# A minibinder against a Jatrophihabitans DNA methyltransferase

The starting design was a helical minibinder of 76 residues, set against a DNA methyltransferase from Jatrophihabitans. All structures and binding outcomes here are predictions from a modelled interface, not measurements.

Target sequence (possibly one domain of the enzyme): MALHQAILRCVESIPRGRVMSYGDIAEYCGANTPRLVGHVLRVDGGTVPWHRVVRADGSLATHKSDHQRELLEVEGVRFRGERVDIARYRWDGAQSTVARSRASCSRSSCSATGTA

Starting design: SREREEFYRLRNRFPEMFDRMERIARRRGGIELFNVYRVMRFRGVDFDRLYELYRRSRRRFERVIEHYVREAERLF

Co-folded model of the target and the binder:
């Protein structure tokens, strides 16, 4: 219930032209597994930009992958083969002016092993 | 309104693409193209990138437009 809504709100917050992985969202929301994120998006994701959620390696969900690719491309996301260039388009989750100031720790440097 | 002015500016810039979009919208139940445009803007569609898709593949373009037409039908 509360976790379900937190996942949907996180996905709704992803800016156009940016992506998050299922694992990124699970970690952000405190979900135990990325599979829960996938489940929530399958059952309730129709009203949020679900196409902005990709696998950690930039690959797309199998049964909607052509459609997801098309939606990402019209937002300006580029692909390397069948994968989103995730290093370029990954969103860090802290884009408000206030949040940016307080979230000065970069995701790549705060926890190189435990949270990646 | 400002939103409607921008719609007409883009339609003038990409007239054939917008005519195609309008034909798709009529086919599916007659929702106004302007309302489809508002949904596409809200969802972050870049109309230059959309035009690149339109030139590259009519079939893929229509799939994207149908997606936003269906969403607009739910909202309007």
């Amino acid at each position: 219930m509360a976790l379900h809504q937190a996942i949907l709100r996180c996905v709704e917050s992803i800016p156009r032209g940016r992506v998050m992985s299922y694992g990124d969202i699970a970690e952000y929301c405190g979900a135990n597994t990325p599979r829960l994120v996938g489940h929530v998006l399958r059952v309730d994701g129709g009203t949020v930009p679900w196409h902005r959620v990709v696998r950690a390696d930039g690959s797309l969900a199998t049964h909607k992958s052509d459609h997801q690719r098309e939606l990402l491309e019209v937002e300006g996301v580029r692909f390397r083969g069948e994968r989103v260039d995730i290093a370029r388009y990954r969103w860090d989750g802290a884009q408000s002016t206030v949040a940016r100031s307080r979230a000065s720790c970069s995701r790549s440097s705060c926890s190189a092993t435990g949270t990646a | 309104s400002r939103e409607r002015e921008e719609f007409y500016r883009l339609r003038n810039r990409f007239p054939e693409m917008f005519d195609r979009m309008e034909r798709i919208a009529r086919r599916r139940g007659g929702i106004e193209l302007f309302n489809v445009y508002r949904v596409m803007r809200f969802r972050g569609v870049d109309f230059d990138r959309l035009y690149e898709l339109y030139r590259r593949s009519r079939r893929r373009f229509e799939r994207v437009i149908e997606h936003y037409v269906r969403e607009a039908e739910r909202l309007f």

Target residues are always labelled as such below, and all others belong to the binder.

The binder lay mainly along the target helix carrying Glu70, Leu71, Glu73 and Val74, which it met with helices 4 and 5. In the preceding loop, Val45 rested on target Val74, and Asp46 hydrogen-bonded to that residue backbone to backbone. From helix 3, Arg43 reached toward target Glu12, Thr47 and Arg52.

Each variant was built on and compared with the best design up to that point, called the parent sequence.

## Arg43 and the faces of helices 4 and 5

The first variant changed Arg43 to His, Arg49 to Glu and Arg63 to Glu. Arg43 had formed a salt bridge with target Glu12 and hydrogen bonds with target Thr47 and Arg52. Arg49 had lain against target Val74 and Gly76, and Arg63 had paired with target Glu70. If these changes were made, binding would probably be compromised. No reliable pose emerged, though Glu63 may have been repelled by the acid that Arg63 had attracted.

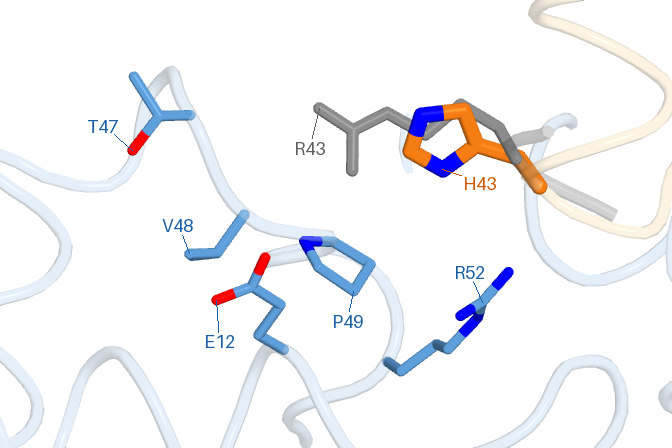
Arg43 (gray) to His (orange), with target Glu12, Thr47, Pro49 and Arg52 in blue. Dashes in these pictures mark polar contacts in a single prediction; the description keeps to bonds found in a majority of the models.

Val64 to Ile came with His67 to Arg. Val64 had sat against target Glu70 and Leu71, and His67 against target His67 and Leu71. The predicted outcome, relative to the parent sequence, was a loss. The binder could not be placed with confidence, perhaps because the larger side chains crowded this face of helix 5.

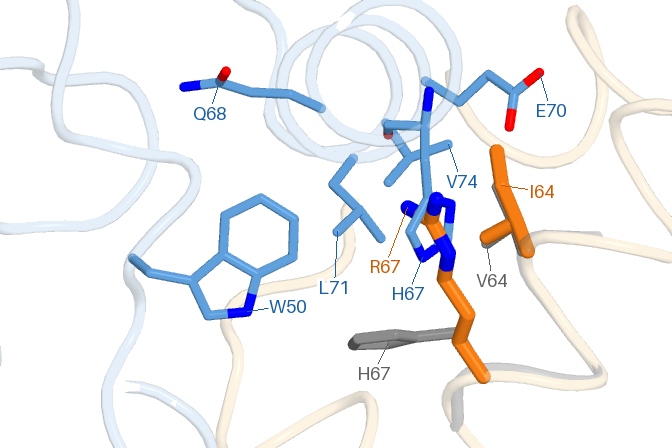
His67 to Arg and Val64 to Ile, overlaid on the parent pose near target Trp50, His67, Glu70 and Leu71.

Another variant combined Arg43 to Trp, Gly44 to Gln, Arg63 to His and Val64 to Tyr. The arginines had paired with target Glu12 and Glu70, Gly44 had grazed target Arg16, Val74 and Glu75, and Val64 had met target Glu70 and Leu71. The computed effect on binding was negative. With the pose uncertain, lost charge pairs and added bulk were only possible causes.

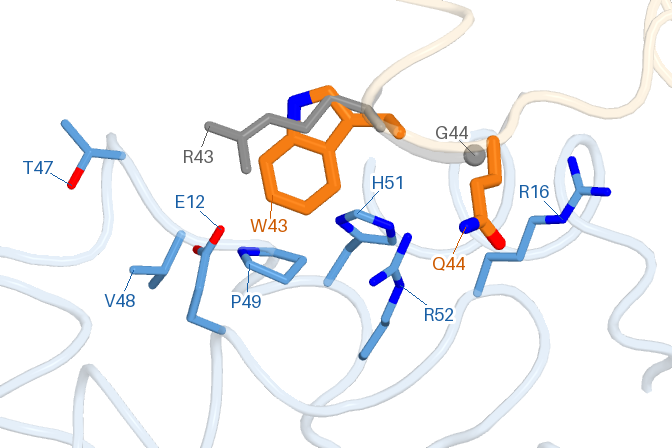
Arg43 to Trp and Gly44 to Gln, overlaid on the parent pose near target Glu12, Arg16, Thr47 and Arg52.

Arg43 to Met and Arg49 to Pro replaced the partner of target Glu12 and a side chain lying on target Val74 and Gly76. Binding was expected to suffer. There was no dependable pose, but methionine cannot form a salt bridge, and proline may have distorted helix 4. The starting design remained the parent sequence.

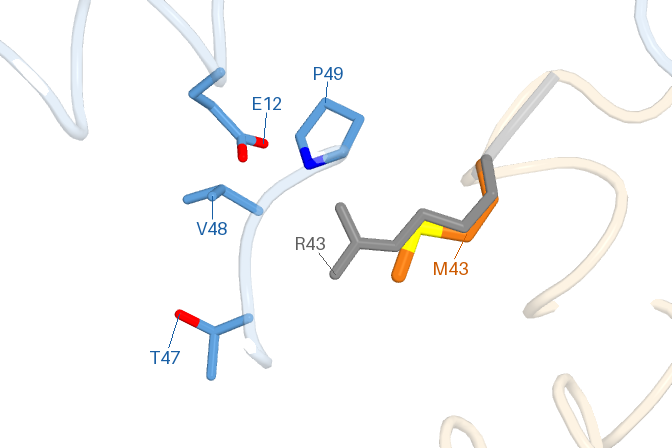
Arg43 to Met, overlaid on the parent pose near target Glu12, Thr47 and Pro49.

## Helix 4 and target Val74

Arg49 to Leu was paired with Leu53 to Met. In covering target Val74 and Gly76, Arg49 had brought its charge close to target Arg78, while Leu53 had only brushed target Val74. The predicted outcome was a large gain, and this variant became the parent sequence.

Leu49 stayed on target Val74, Met53 settled against target Glu70 and Val74, and Arg60 gained a salt bridge with target Glu73. The likely benefit was fuller nonpolar cover for the valine together with relief from charge repulsion, although the two changes were not tested apart.

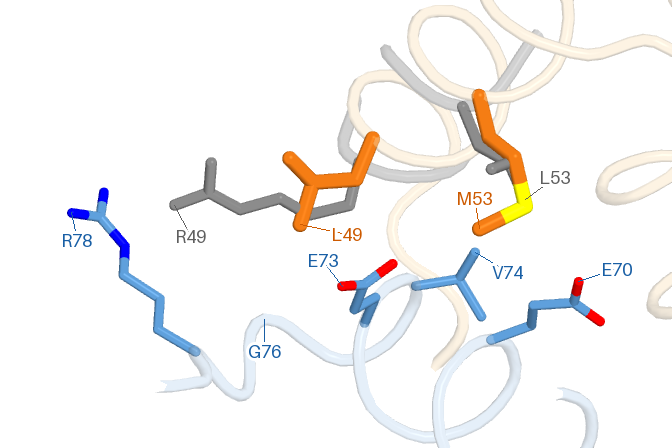
Arg49 to Leu and Leu53 to Met, with target Glu70, Glu73, Val74, Gly76 and Arg78.

## Helix 5 and the target loops

Leu50 to Val, Arg63 to Lys and Arg74 to Lys followed. Leu50 had touched target Val74, Arg63 had paired with target Glu70, and Arg74 had lain on target Gly46 and hydrogen-bonded to its backbone. The modelled effect on binding was positive, and all three were carried forward.

Val50 still met target Val74, Lys63 lay against target His67, and Lys74 kept the hydrogen bond while resting on target Thr47. The shorter side chains may have fitted the surface better without altering the charge.

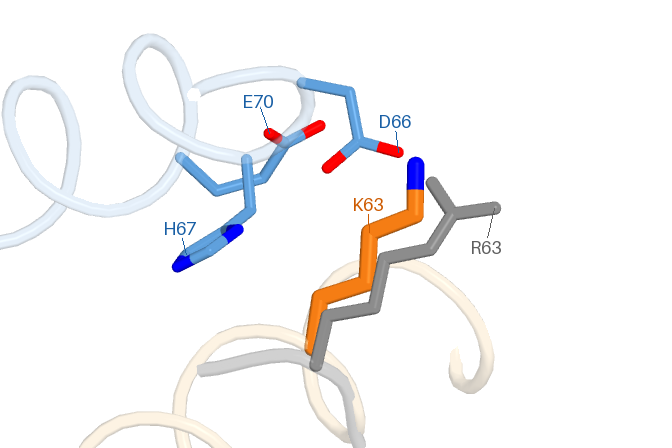
Arg63 to Lys, with target Asp66, His67 and Glu70.

The next variant changed Phe42 to Arg, Glu66 to Arg, Glu71 to Leu and Glu73 to Arg. Phe42 had skimmed target Glu12 and Glu71 had skimmed target Thr47, while the others had no lasting contact. With these changes, binding would probably be improved, so they entered the parent sequence.

Leu71 now packed against target Thr47, the new arginines found no steady partner, and Arg43 lost its salt bridge with target Glu12. The nonpolar contact may have helped, as may a more positive binder facing an acidic target helix, but neither effect was isolated.

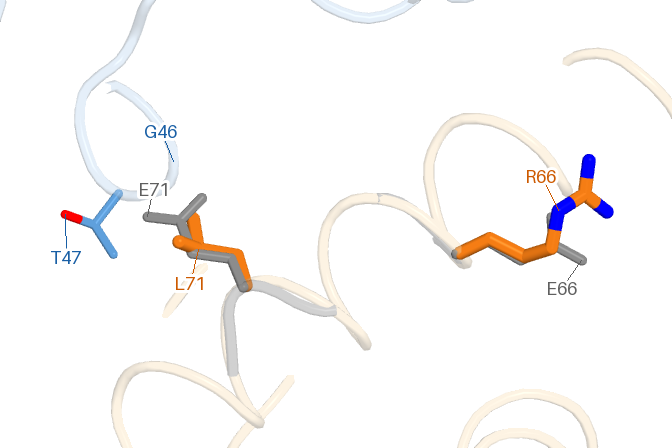
Glu71 to Leu and Glu66 to Arg, with target Gly46 and Thr47.

## The centre of helix 5

Leu49 to Tyr and Val64 to Leu altered two residues touching target Val74, of which Val64 also met target Glu70 and Leu71. The computed outcome was a large loss. Tyr49 extended to target Gly76, Leu64 lost touch with target Glu70, and Lys63 came off target His67. The extra bulk plausibly disturbed a close fit.

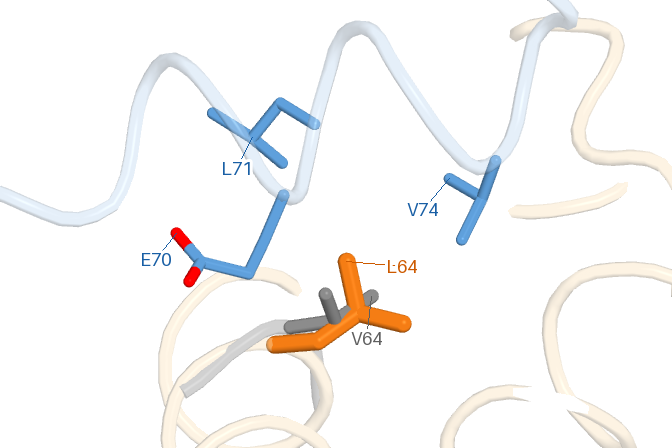
Val64 to Leu, with target Glu70, Leu71 and Val74.

Arg60 to Glu was combined with His67 to Arg. Arg60 had formed salt bridges with target Glu70 and Glu73, despite lying near target Arg69. His67 had nestled among target Trp50, His67 and Leu71, hydrogen-bonding to the target histidine. The predicted effect was strongly negative, and the pose was unresolved. An acid facing acids and a long cation in place of a compact ring were both plausible causes.

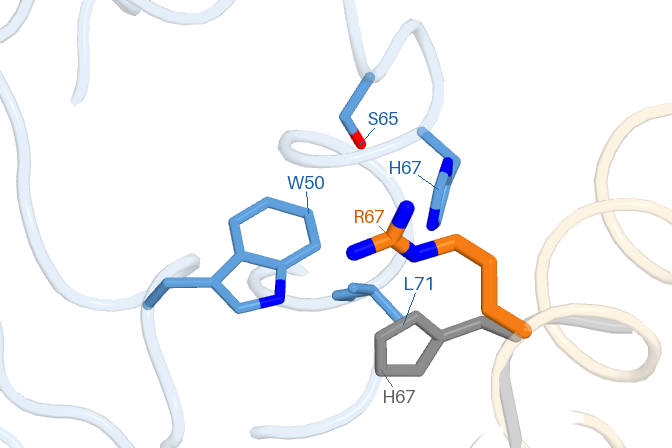
His67 to Arg, overlaid on the parent pose near target Trp50, His67 and Leu71.

Asn35 to Asp, Met53 to Leu, Lys63 to Arg and His67 to Glu came together. Asn35 had no steady contact, Met53 had covered target Glu70 and Val74, and His67 had adjoined target Trp50. In this parent, Lys63 had touched target His67 and held target Asp66 by a salt bridge and a hydrogen bond. These changes would probably weaken binding.

Glu67 hydrogen-bonded to target Trp50 but no longer packed against it, and Arg63 scarcely reached target Asp66 and His67. Leu53 and Val64 lost target Val74, and Arg60 lost its bridge to target Glu73. The cost seemed to be spread across the interface.

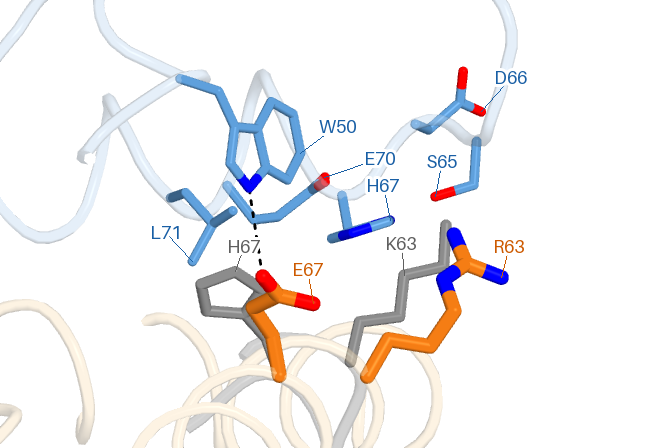
His67 to Glu and Lys63 to Arg, with target Trp50, Asp66, His67 and Leu71.

Gly44 to Arg, Val64 to His and Arg70 to Gln were tried next. Gly44 had grazed target Arg16, Val74 and Glu75, Val64 had sat on target Glu70, Leu71 and Val74, and Arg70 had brushed target His67. The modelled outcome was a large loss. No trustworthy pose was found, though histidine was probably too large and polar for the valine's place.

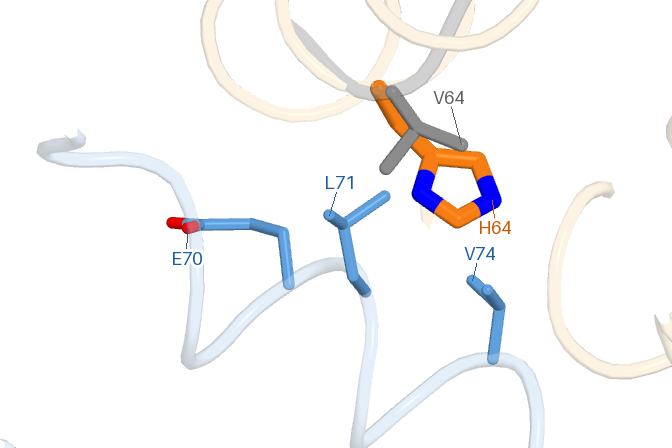
Val64 to His, overlaid on the parent pose near target Glu70, Leu71 and Val74.

Arg60 to Glu and Val64 to Ile replaced the partner of target Glu70 and Glu73 and the valine beside target Leu71. The computed effect was strongly negative, with no clear placement. Both variants carrying Glu60 fared this way, which suggested charge repulsion, although each included another change.

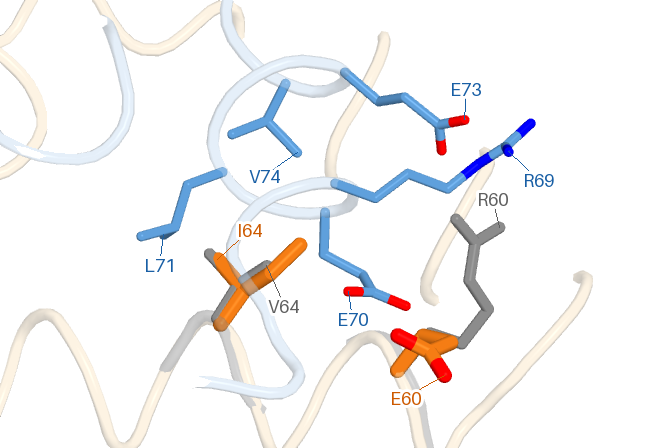
Arg60 to Glu and Val64 to Ile, overlaid on the parent pose near target Glu70, Leu71, Glu73 and Val74.

Glu22 to Asp, away from the interface, accompanied His67 to Arg and Leu71 to Glu. His67 had met target Trp50, His67 and Leu71, while the binder's Leu71 had rested on target Thr47. If these changes were made, binding would probably be severely compromised. As in every variant with Arg67, the pose was uncertain, and packing may have suffered at both sites.

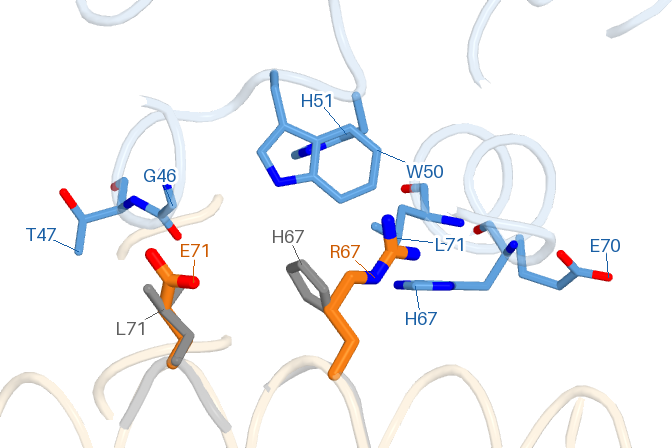
His67 to Arg and Leu71 to Glu, overlaid on the parent pose near target Thr47, Trp50, His67 and Leu71.

## The Gly44 loop and its neighbours

One variant joined Gly44 to Leu, Leu49 to Phe, Tyr68 to Ala and Arg70 to Gln. Leu49 had covered target Val74 and Tyr68 had covered target Leu71, whereas Gly44 and Arg70 had made only glancing contacts. The predicted outcome was a heavy loss. Without a reliable pose, crowding near the loop could not be distinguished from loss of the tyrosine's packing.

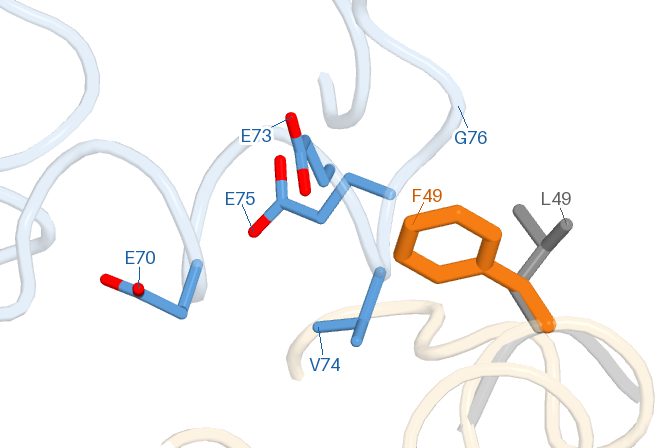
Leu49 to Phe, overlaid on the parent pose near target Glu73, Val74 and Gly76.

Gly44 to Arg, Leu49 to Lys and Arg70 to His changed the glycine near target Arg16, the leucine on target Val74 and the arginine skimming target His67. The expected effect on binding was strongly negative.

Arg44 lay against target Arg16 and hydrogen-bonded to it through the binder's backbone, Lys49 touched target Val74 and Gly76, and His70 had no steady partner. These contacts alone did not explain the loss. Placing positive charges beside an arginine and over a nonpolar patch may have been costly.

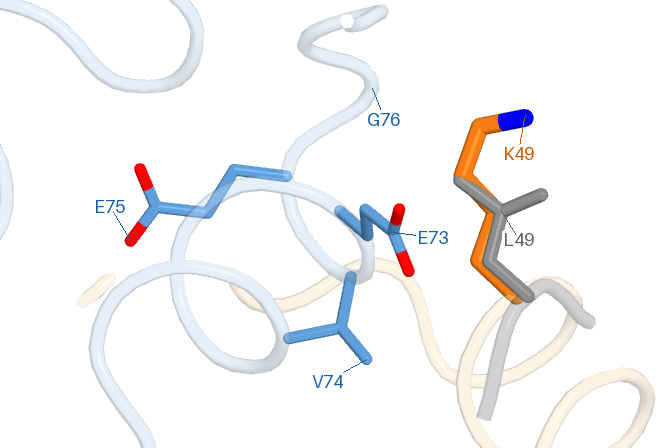
Leu49 to Lys, with target Glu73, Val74, Glu75 and Gly76.

Arg28 to Tyr, Leu49 to Arg and His67 to Glu followed. Arg28 had no lasting contact, Leu49 had touched target Val74, and His67 had met target Trp50, His67 and Leu71. Binding would probably be reduced.

Arg49 again approached the like charge of target Arg78, and Tyr28 stayed clear of the target. Glu67 kept target His67 and Leu71 but lost target Trp50, and Lys63 lost its hydrogen bond to target Asp66. Renewed repulsion and poorer ring packing were likely contributors.

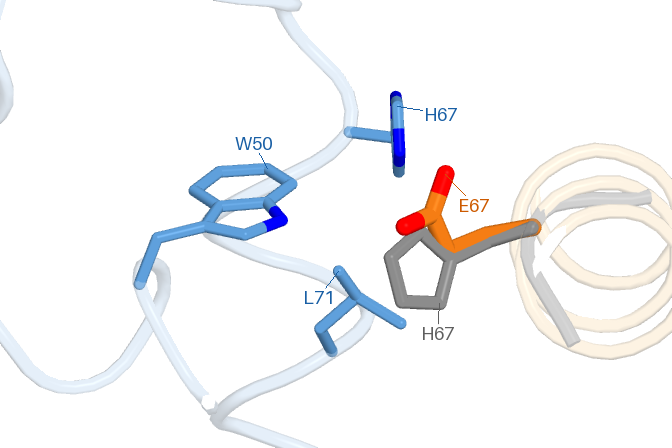
His67 to Glu, with target Trp50, His67 and Leu71.

Arg43 to Ile, Val45 to Gly, Lys63 to Tyr and Leu71 to Asn were made together. Arg43 had engaged target Thr47, Pro49 and Arg52, and Val45 had touched target Val74. Lys63 had held target Asp66 and His67, and Leu71 had met target Thr47. The computed outcome was a large loss. No convincing pose remained, possibly because several separate anchors were removed at once.

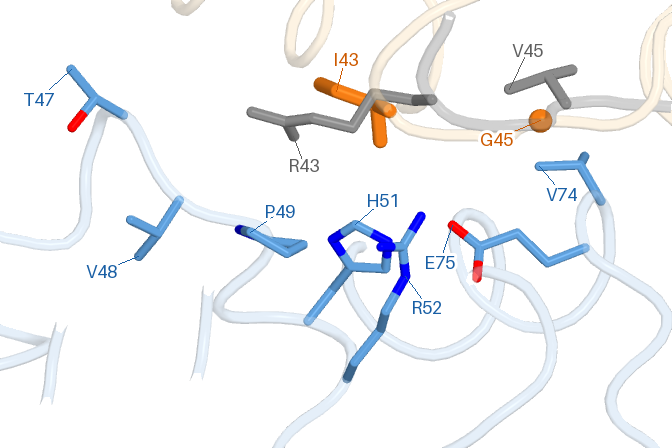
Arg43 to Ile and Val45 to Gly, overlaid on the parent pose near target Thr47, Pro49, Arg52 and Val74.

## The whole interface

The best design was the variant that introduced Arg42, Arg66, Leu71 and Arg73, having inherited Leu49, Val50, Met53, Lys63 and Lys74. It was predicted to bind far better than the starting design, with a confidently modelled interface.

Final design: SREREEFYRLRNRFPEMFDRMERIARRRGGIELFNVYRVMRRRGVDFDLVYEMYRRSRRRFEKVIRHYVRLARKLF

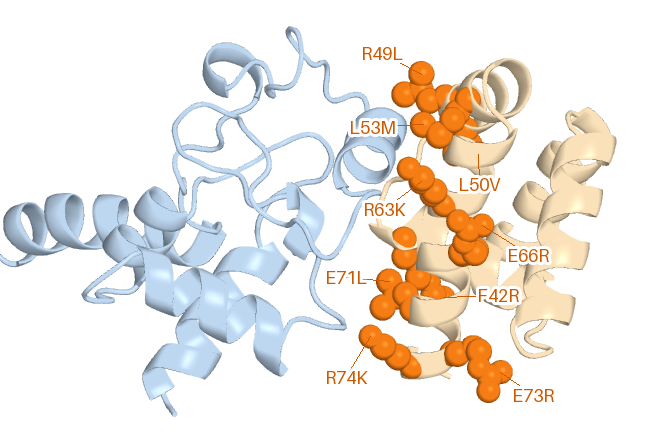
The final complex, with the target in pale blue, the binder in pale orange and the side chains that differ from the start as orange spheres.

Every variant carried several changes, so preferences at single positions remained inferences. The predictions favored surrounding target Val74 with nonpolar, non-aromatic side chains: Val45, Leu49, Val50, Met53 and Val64, beside the backbone hydrogen bond from Asp46. They also favored positive residues opposite the target's acids, with Arg60 facing target Glu70 and Glu73 and Lys63 facing target Asp66. The rings of His67 and Tyr68 covered target Leu71, and His67 also reached target Trp50. Arg43, Leu71 and Lys74 held the loop around target Thr47.

The predictions disfavored variants with a charged residue, an aromatic ring or proline at position 49, anything larger than valine at 64, an acid at 60, or arginine or glutamate at 67. Every variant that replaced Arg43 or Gly44 was also predicted to bind less well, which favored keeping both.